Mutations in a minibinder designed against a helix-turn-helix DNA binding domain protein

Target sequence: MTDTPTKEPADYTDGLGELMRAKRLYIGLSQRGMAKHLSDMDRRSYQRIENGQDAMPPGLMTTVDTLVDKFDSEVDSVISAAEREHEAHGGRYLEVTVPRDPRQEWERCVVARAAVEGGLIRPVLSGED

Starting binder sequence: SIDDDDYLHVELVAKTIFALILRLFFKLIERAEELYDQGKKEEAKKLWEEALEALREAMKKFD

A model of the two together, with the target as the first chain:
């Protein structure tokens, strides 16, 4: 076995970068997008923390968890709006405009997540961006 | 239309399924934190290590 033998955790510091990476991928952000959402953190600094090359600063994971909660809340809001539209208008799907610009990662991922999880949404690509 | 603008659909569905899988791992991590807070450090350590290894394997398949 070339990997680390059974080792004792150091207060759960091992794997925090990998956990942050997983939370980024959960939202659907690139590393650049994630760094921007973390108060315009330097992209290189973010990458080093995510890769385990630098220690995670105190409070960073709490900020990441806040972003995940915000993302989930926005997805739930879109799903709820679609449910209201469906009930109010005879089973219509809610049309939601999705930005064509792939750099608008957050908005695109919110709509995509809501459409797959909620099922009452018709995503429509914007005609112009 | 079936052009690129209309068909990120398969990719978006796959990413959403992956995200739902990640949510399960986040729940395991929360459970490990709960065990730690209850003073069950050996159980928390084991669960954390198992959850991280499972996460690493899942990440290989989706990224």
């Amino acid at each position: 076995m070339t990997d680390t033998p059974t080792k004792e955790p150091a207060d759960y510091t091992d794997g925090l970068g990998e956990l942050m990476r997983a939370k980024r991928l959960y939202i659907g952000l690139s590393q650049r997008g994630m760094a921007k959402h973390l108060s315009d953190m330097d992209r290189r600094s973010y990458q080093r923390i995510e890769n385990g090359q630098d220690a995670m600063p105190p409070g960073l994971m709490t900020t990441v968890d806040t972003l995940v909660d915000k993302f989930d809340s926005e997805v739930d809001s879109v799903i709820s709006a679609a449910e209201r539209e469906h009930e109010a208008h005879g089973g219509r799907y809610l049309e939601v405009t999705v930005p064509r610009d792939p750099r608008q990662e957050w908005e695109r991922c919110v709509v995509a997540r809501a459409a797959v999880e909620g099922g009452l949404i018709r995503p429509v690509l914007s005609g112009e961006d | 239309s079936i052009d690129d603008d209309d068909y990120l659909h398969v990719e978006l569905v796959a990413k959403t399924i992956f995200a739902l899988i990640l949510r399960l791992f986040f729940k395991l991590i929360e459970r490990a934190e709960e065990l730690y807070d209850q003073g069950k450090k050996e159980e928390a350590k084991k669960l954390w290590e198992e959850a991280l290894e499972a996460l690493r394997e899942a990440m290989k398949k989706f990224d």

All structures and effects on binding described here were computed by a model, not measured.

The first mutant, Y36H+E42D+L52I, was favored by the calculation over the starting design and became the current lead. In the binder's first helix, His36 grazed target Glu8, whereas Tyr36 had had no steady partner. In the second helix, position 42 stayed out of contact and Ile52 rested on target Gly15 as leucine had. Binder Lys45 also gained packing on target Tyr12, and binder Met59 on target Glu18. A small adjustment of the second helix may have helped, but no single mutation could be credited.

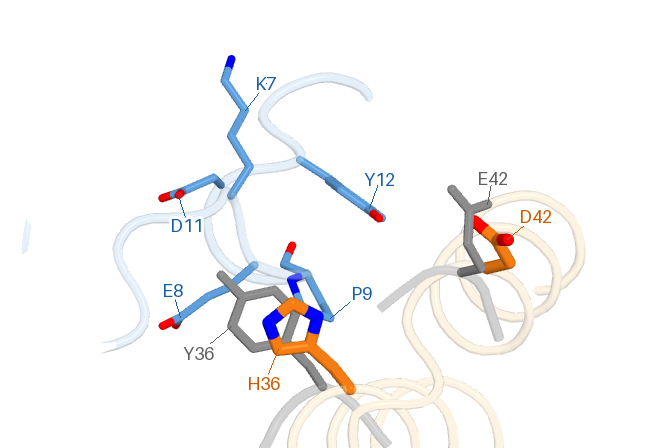
Y36H and E42D near target Lys7, Glu8, Pro9, Asp11 and Tyr12, with old side chains in gray, new ones in orange and target residues in blue. Here and below, any dashes link polar atoms that lie close in one sampled model; some don't hold up in repeat predictions, and the text doesn't count them.

V13I+L22M left predicted binding essentially unchanged, and the current lead was retained. Binder position 13 lost a marginal contact with target Val116. Binder Leu22 had lain against target Ala22, Leu25 and Tyr26, of which methionine kept only Tyr26. The reduced packing carried no evident cost, which the contacts did not explain.

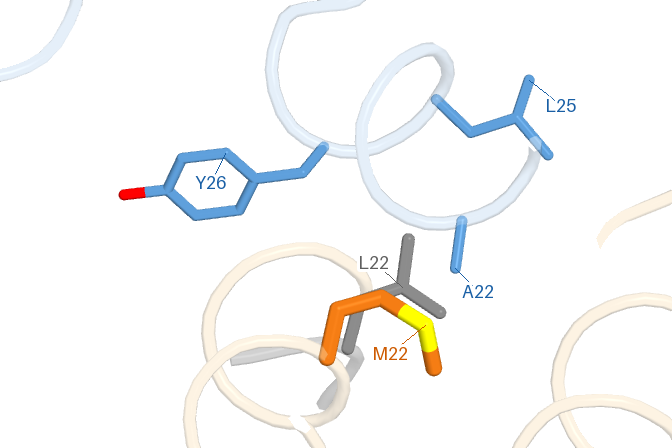
L22M with target Ala22, Leu25 and Tyr26.

The calculation strongly disfavored V13D+R56Q+M59L, for which no reliable complex was obtained. In the current lead, binder Arg56 formed salt bridges with target Asp14 and Glu18, and binder Met59 spread across target Glu18, Arg21, Ala22 and Leu25. Glutamine lacks the charge for those bridges, leucine has less reach than methionine, and aspartate at 13 would bring a charge near the nonpolar target Val116. Any of these could have contributed.

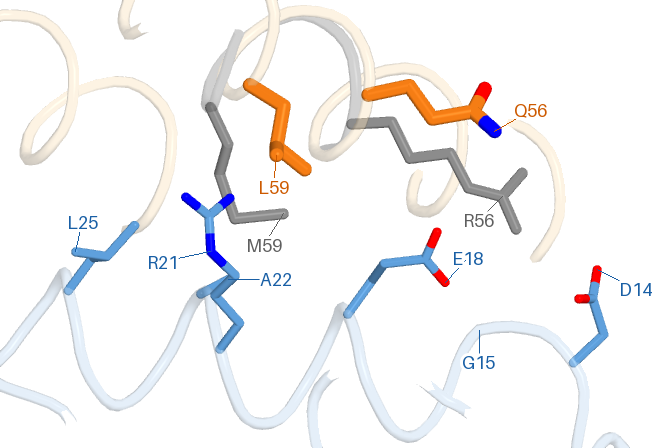
M59L and R56Q, laid onto the earlier design's pose, with target Asp14, Glu18, Arg21, Ala22 and Leu25.

F18Y+R23F+L55Y was expected to be a much weaker binder than the current lead. Binder Arg23 had hydrogen-bonded to and packed against target Tyr26 and formed a salt bridge with target Glu117, whereas phenylalanine made no lasting contact. Binder position 18 left target Leu25, while binder Tyr55 still met target Ala22, possibly with too much bulk. The pose shifted, and new contacts at target Arg100, Arg108 and Leu125 apparently did not compensate.

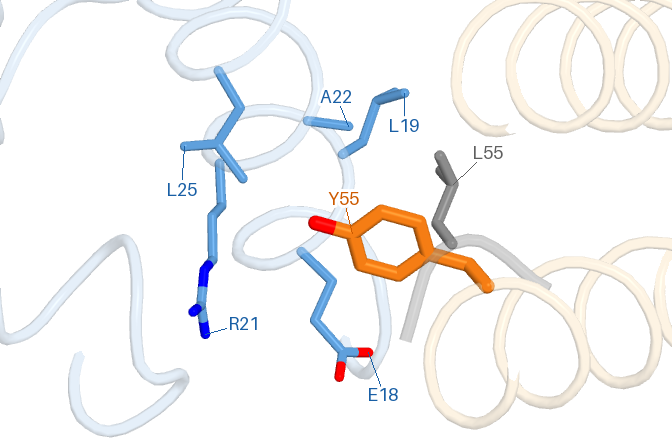
L55Y with target Glu18, Leu19, Arg21, Ala22 and Leu25.

A19M+A32V+M59E was heavily disfavored by the calculation. Binder Met19 extended beyond target Tyr26, the alanine's partner, to Arg113, and binder Val32 newly reached target Tyr12. Binder Glu59 formed a salt bridge with target Arg21, but it lost target Ala22 and sat near the like charge of target Glu18. Repulsion there or crowding at 19 may have outweighed the added contacts.

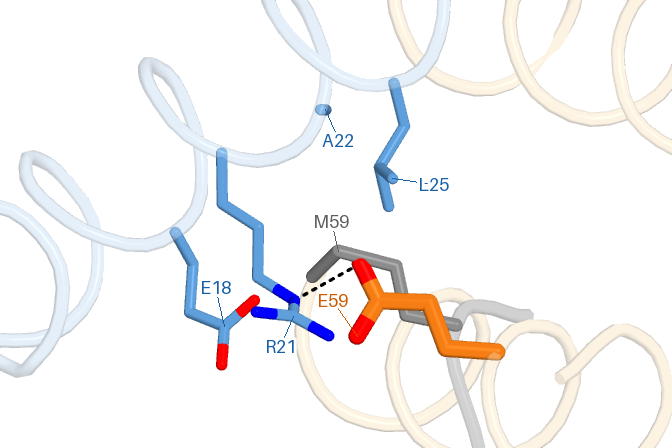
M59E with target Glu18, Arg21, Ala22 and Leu25.

Weaker binding was predicted for R23D+E33H. Binder His33 gained a hydrogen bond to target Glu8 and packed on target Pro9, which glutamate had only brushed. Binder Asp23, however, scarcely reached target Tyr26 and lost the arginine's hydrogen bond and salt bridge. A short acidic side chain cannot pair with target Glu117, making this the likelier cause.

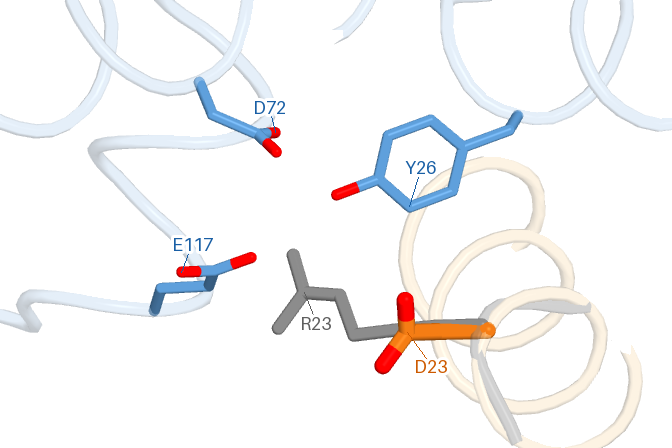
R23D with target Tyr26, Asp72 and Glu117.

A19L+L22V+F26Y was strongly disfavored by the calculation and yielded no dependable pose. In the current lead, all three binder positions lay on one face of the first helix against target Tyr26, with Phe26 also covering target Leu19, Ala22 and Lys23. Enlarging position 19, shortening 22 and adding a hydroxyl at 26 probably spoiled a close nonpolar fit, though their effects could not be separated.

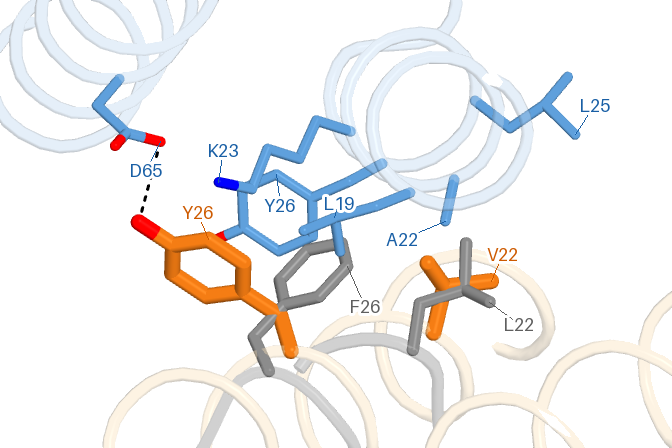
F26Y and L22V with target Leu19, Ala22, Lys23, Leu25, Tyr26 and Asp65.

The mutant I29A+D63E was expected to bind more weakly than the current lead. At the binder's C-terminus, the longer Glu63 turned a glancing contact with target Arg21 into a salt bridge. Binder Ala29 still touched target Leu19 but offered less nonpolar surface than isoleucine, and binder Lys45 left target Tyr12. The exposed ion pair may have been worth less than the packing given up.

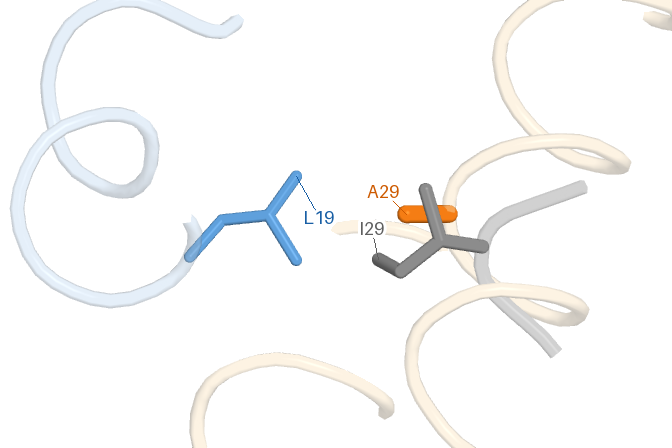
I29A with target Leu19.

The calculation also disfavored K41E+L55V. Binder position 41 remained only loosely in touch with target Tyr12. Binder Leu55 had packed on target Ala22, whereas valine merely grazed Ala22 and Glu18. Binder Leu22 lost target Leu25, and binder Met59 lost target Glu18. Valine, short and less suited to a helix, plausibly left the center of the interface underfilled.

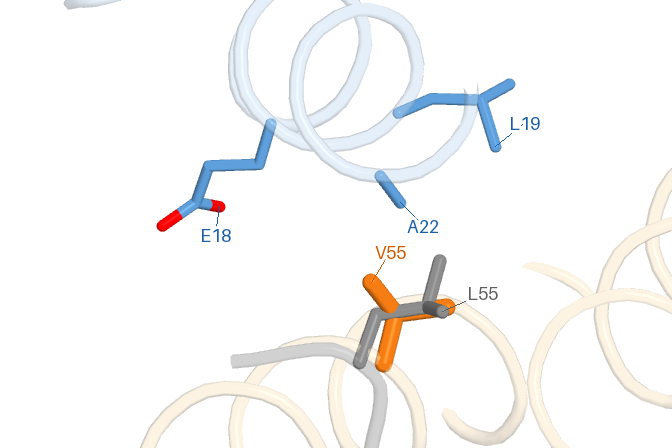
L55V with target Glu18, Leu19 and Ala22.

D6E+K41Y+L55M was expected to be a stronger binder and replaced the current lead. Binder position 6 stayed clear of the target. Unlike the lysine, binder Tyr41 lay along the target loop at Lys7, Glu8 and Pro9, and binder Met55 reached target Leu19 as well as Ala22. Binder Lys45 lost target Tyr12. A broad ring against the loop and a flexible nonpolar chain against the helix were both plausible sources of the gain.

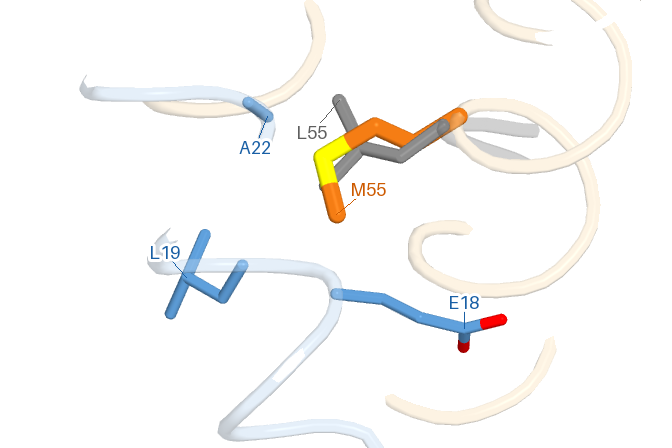
L55M with target Glu18, Leu19 and Ala22.

Relative to this lead, E11K+A19M+Y41H was disfavored by the calculation. Binder position 11 lost a faint contact with target Arg108, and binder Met19 again reached target Tyr26 and Arg113. Binder His41 gave up the tyrosine's packing on the loop and only brushed target Tyr12. Binder His36 lost target Pro9, although binder Lys45 regained target Tyr12. The loss at the loop was consistent with a useful role for Tyr41, but Met19 may have shared the blame.

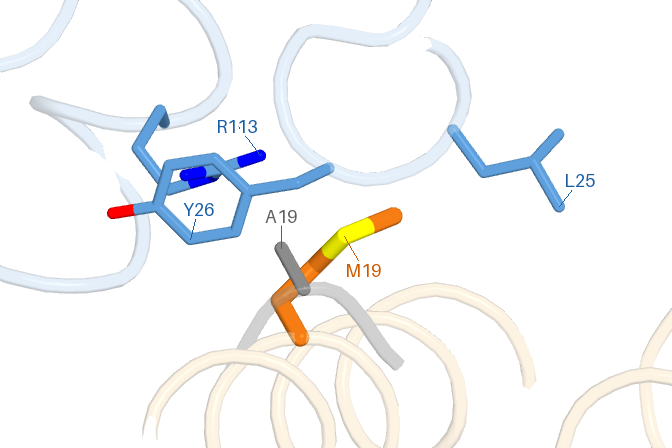
A19M with target Leu25, Tyr26 and Arg113.

Much weaker binding was computed for L20G+I52V+R56P. Binder position 20 lost its slight contact with target Glu117, and binder Val52 stayed on target Gly15. Binder Pro56 still touched target Glu18 but could not form the arginine's salt bridge. Glycine and proline both tend to destabilize helices, and here one entered each binder helix, which probably added to the cost.

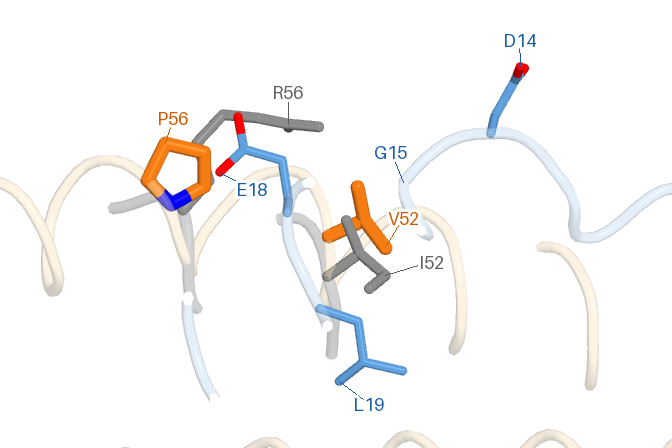
I52V and R56P with target Asp14, Gly15, Glu18 and Leu19.

E11A+L12I+L20M was neither favored nor disfavored by the calculation, so the current lead stood. Binder Ile12 packed on target Ala112 as leucine had. Binder positions 11 and 20 lost only tenuous contacts with target Arg108 and Glu117, respectively, suggesting that this edge of the interface tolerated substitution.

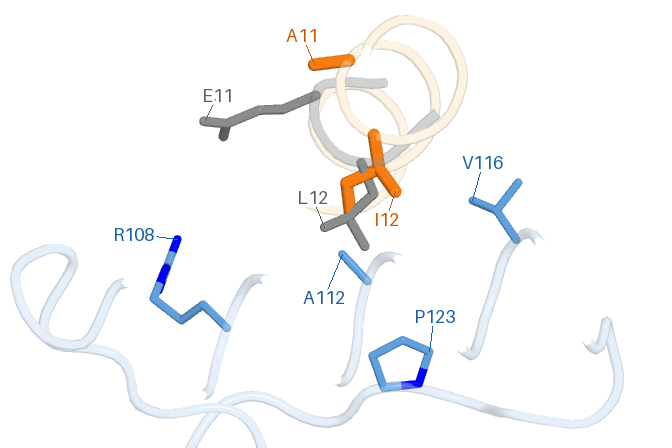
L12I and E11A with target Arg108, Ala112, Val116 and Pro123.

L22I+M59Y+D63W was expected to be a weaker binder. Binder Ile22 kept the leucine's partners, and binder Trp63 packed on target Leu25, which aspartate had hardly reached. Binder Tyr59 retained target Arg21 and Leu25 but lost Glu18 and Ala22, and binder Arg23 no longer packed on target Tyr26. A rigid ring may have followed the target helix less well than methionine, and new contacts at binder Lys15 and Ile52 did not appear to offset this.

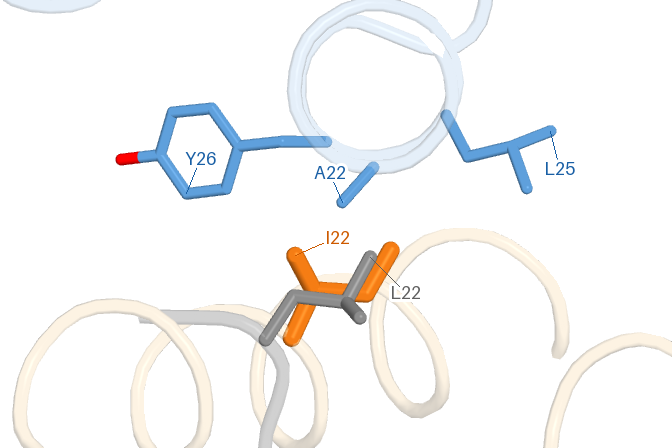
L22I with target Ala22, Leu25 and Tyr26.

The calculation disfavored L20Y+R23Q+W48Q by a wide margin. Binder Tyr20 packed on target Glu117, and binder Gln23 preserved the hydrogen bond and packing at target Tyr26 but not the salt bridge. Binder Trp48 had covered target Tyr12, Leu16 and Leu19 and hydrogen-bonded to the backbone of target Asp14, and glutamine kept none of this. Binder His36 also lost a hydrogen bond to target Tyr12. Vacating the tryptophan's hydrophobic site was probably a major cost.

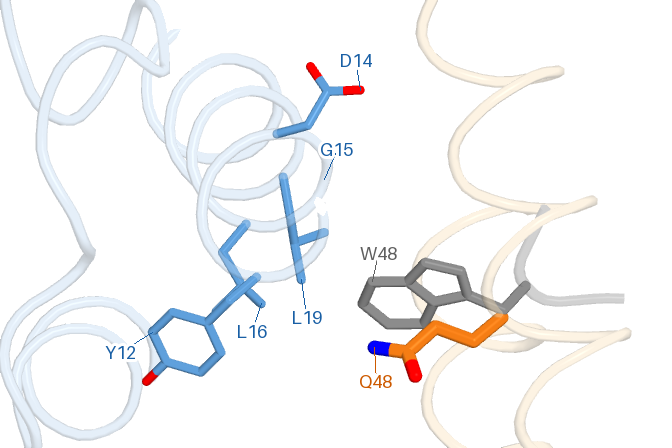
W48Q with target Tyr12, Asp14, Gly15, Leu16 and Leu19.

Stronger binding was predicted for L12N+I29V, which became the current lead. Binder Asn12 still lay against target Ala112, and binder Val29 against target Leu19, while binder Val13 now packed on target Val116. The smaller side chains may have let the first helix settle closer, with valine keeping nonpolar surface that alanine had lacked. The contacts changed too little to establish this.

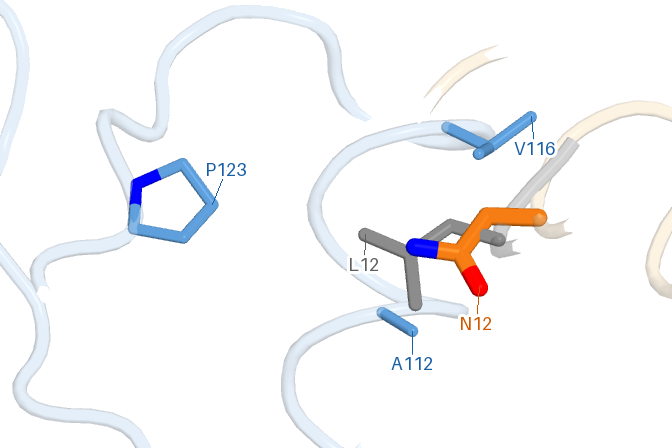
L12N with target Ala112, Val116 and Pro123.

T16S+A19K+V29M was sharply disfavored by the calculation, and the binder could not be placed with confidence. In the current lead, binder Thr16 packed on target Arg113 and Val116, binder Ala19 on target Tyr26, and binder Val29 on target Leu19. Serine removed a methyl group, methionine added length, and lysine would put a long cationic chain near target Arg113. Every mutant that enlarged position 19 had fared poorly, suggesting limited room, although each carried other mutations.

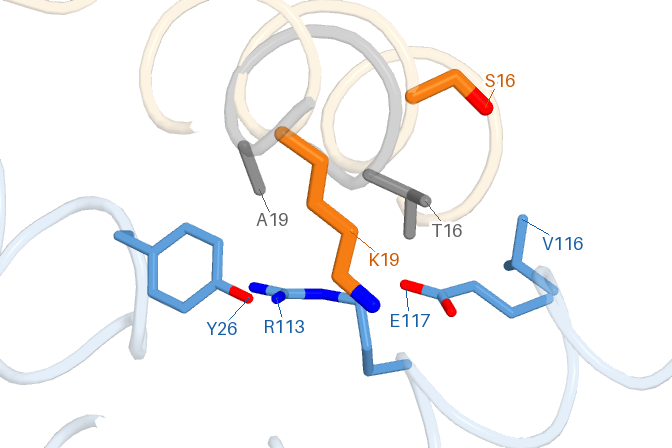
A19K and T16S, laid onto the earlier design's pose, with target Tyr26, Arg113, Val116 and Glu117.

F18Y+W48F+R56N was expected to be a far weaker binder. Binder Tyr18 stayed on target Leu25, and binder Asn56 replaced the salt bridge to target Glu18 with a hydrogen bond. Binder Phe48 kept only target Leu16, being smaller than tryptophan and lacking the indole NH that had bonded to the target Asp14 backbone. Binder His36, Tyr41 and Met59 also lost contacts. An aromatic ring at 48 and a neutral donor at 56 seemed inadequate substitutes, at least in combination.

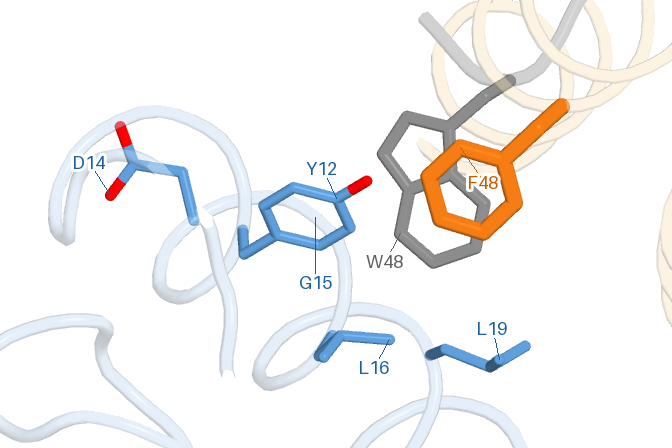
W48F with target Tyr12, Asp14, Gly15, Leu16 and Leu19.

The calculation strongly disfavored H36F+A44D+I52M. Binder Phe36 packed on target Pro9 in place of the histidine's hydrogen bond and packing at target Tyr12, and binder Asp44 hardly met Tyr12, where alanine had packed. Binder Met52 added target Leu19 to Gly15 and Glu18, but the pose shifted and binder Trp48 lost its backbone hydrogen bond. A poorer fit around target Tyr12, or a longer side chain over target Gly15, may have displaced the second helix.

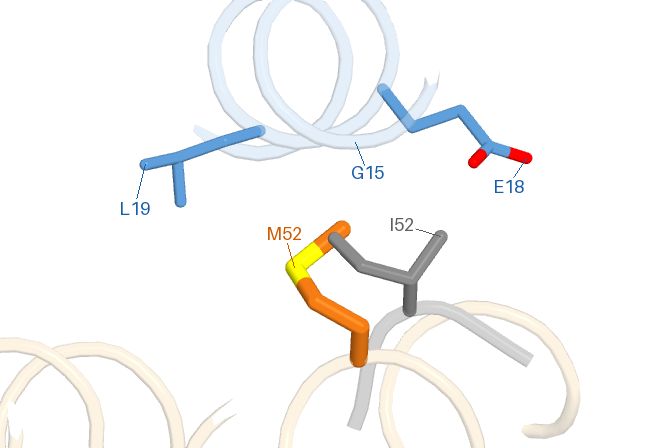
I52M with target Gly15, Glu18 and Leu19.

The best design overall therefore carried D6E+L12N+I29V+Y36H+K41Y+E42D+L52I+L55M. It had a confidently modelled interface and was expected to be a much stronger binder than the starting design.

Final binder sequence: SIDDDEYLHVENVAKTIFALILRLFFKLVERAEELHDQGKYDEAKKLWEEAIEAMREAMKKFD

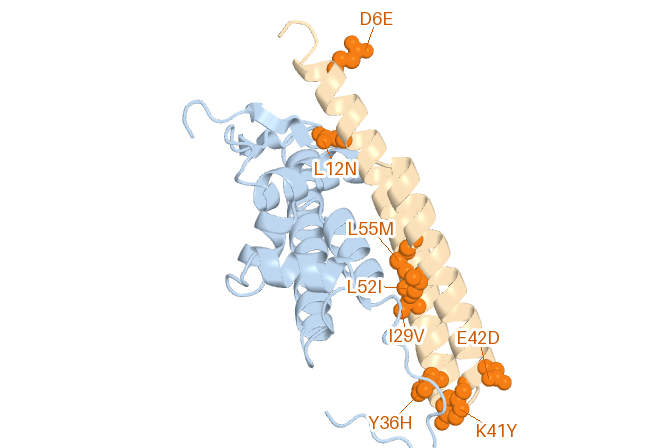
The final complex, with the target in pale blue, the binder in pale orange and side chains that differ from the start as orange spheres.

Taken together, the predictions favored a close nonpolar fit along the target helix from Leu16 to Tyr26, although combined mutations left each position's role an inference. On the binder, this meant phenylalanine at 18 and 26, alanine at 19, leucine or methionine at 22, valine at 29, isoleucine at 52 and flexible methionines at 55 and 59. Binder Trp48 supplied both a large hydrophobic surface and a hydrogen bond to the target backbone, and binder Arg23 and Arg56 paired with target Glu117 and Glu18. At the target's N-terminal loop, the favored binder residues were a hydrogen-bonding His36, an aromatic Tyr41 and a small Ala44. At the other end, binder Asn12, Val13 and Thr16 sufficed against target Ala112, Arg113 and Val116.

The predictions disfavored mutants that replaced Trp48, Met59 or either arginine, enlarged position 19, placed valine or tyrosine at 55, or put glycine and proline into the binder's helices. Added contacts at the periphery did not rescue designs that had lost central ones.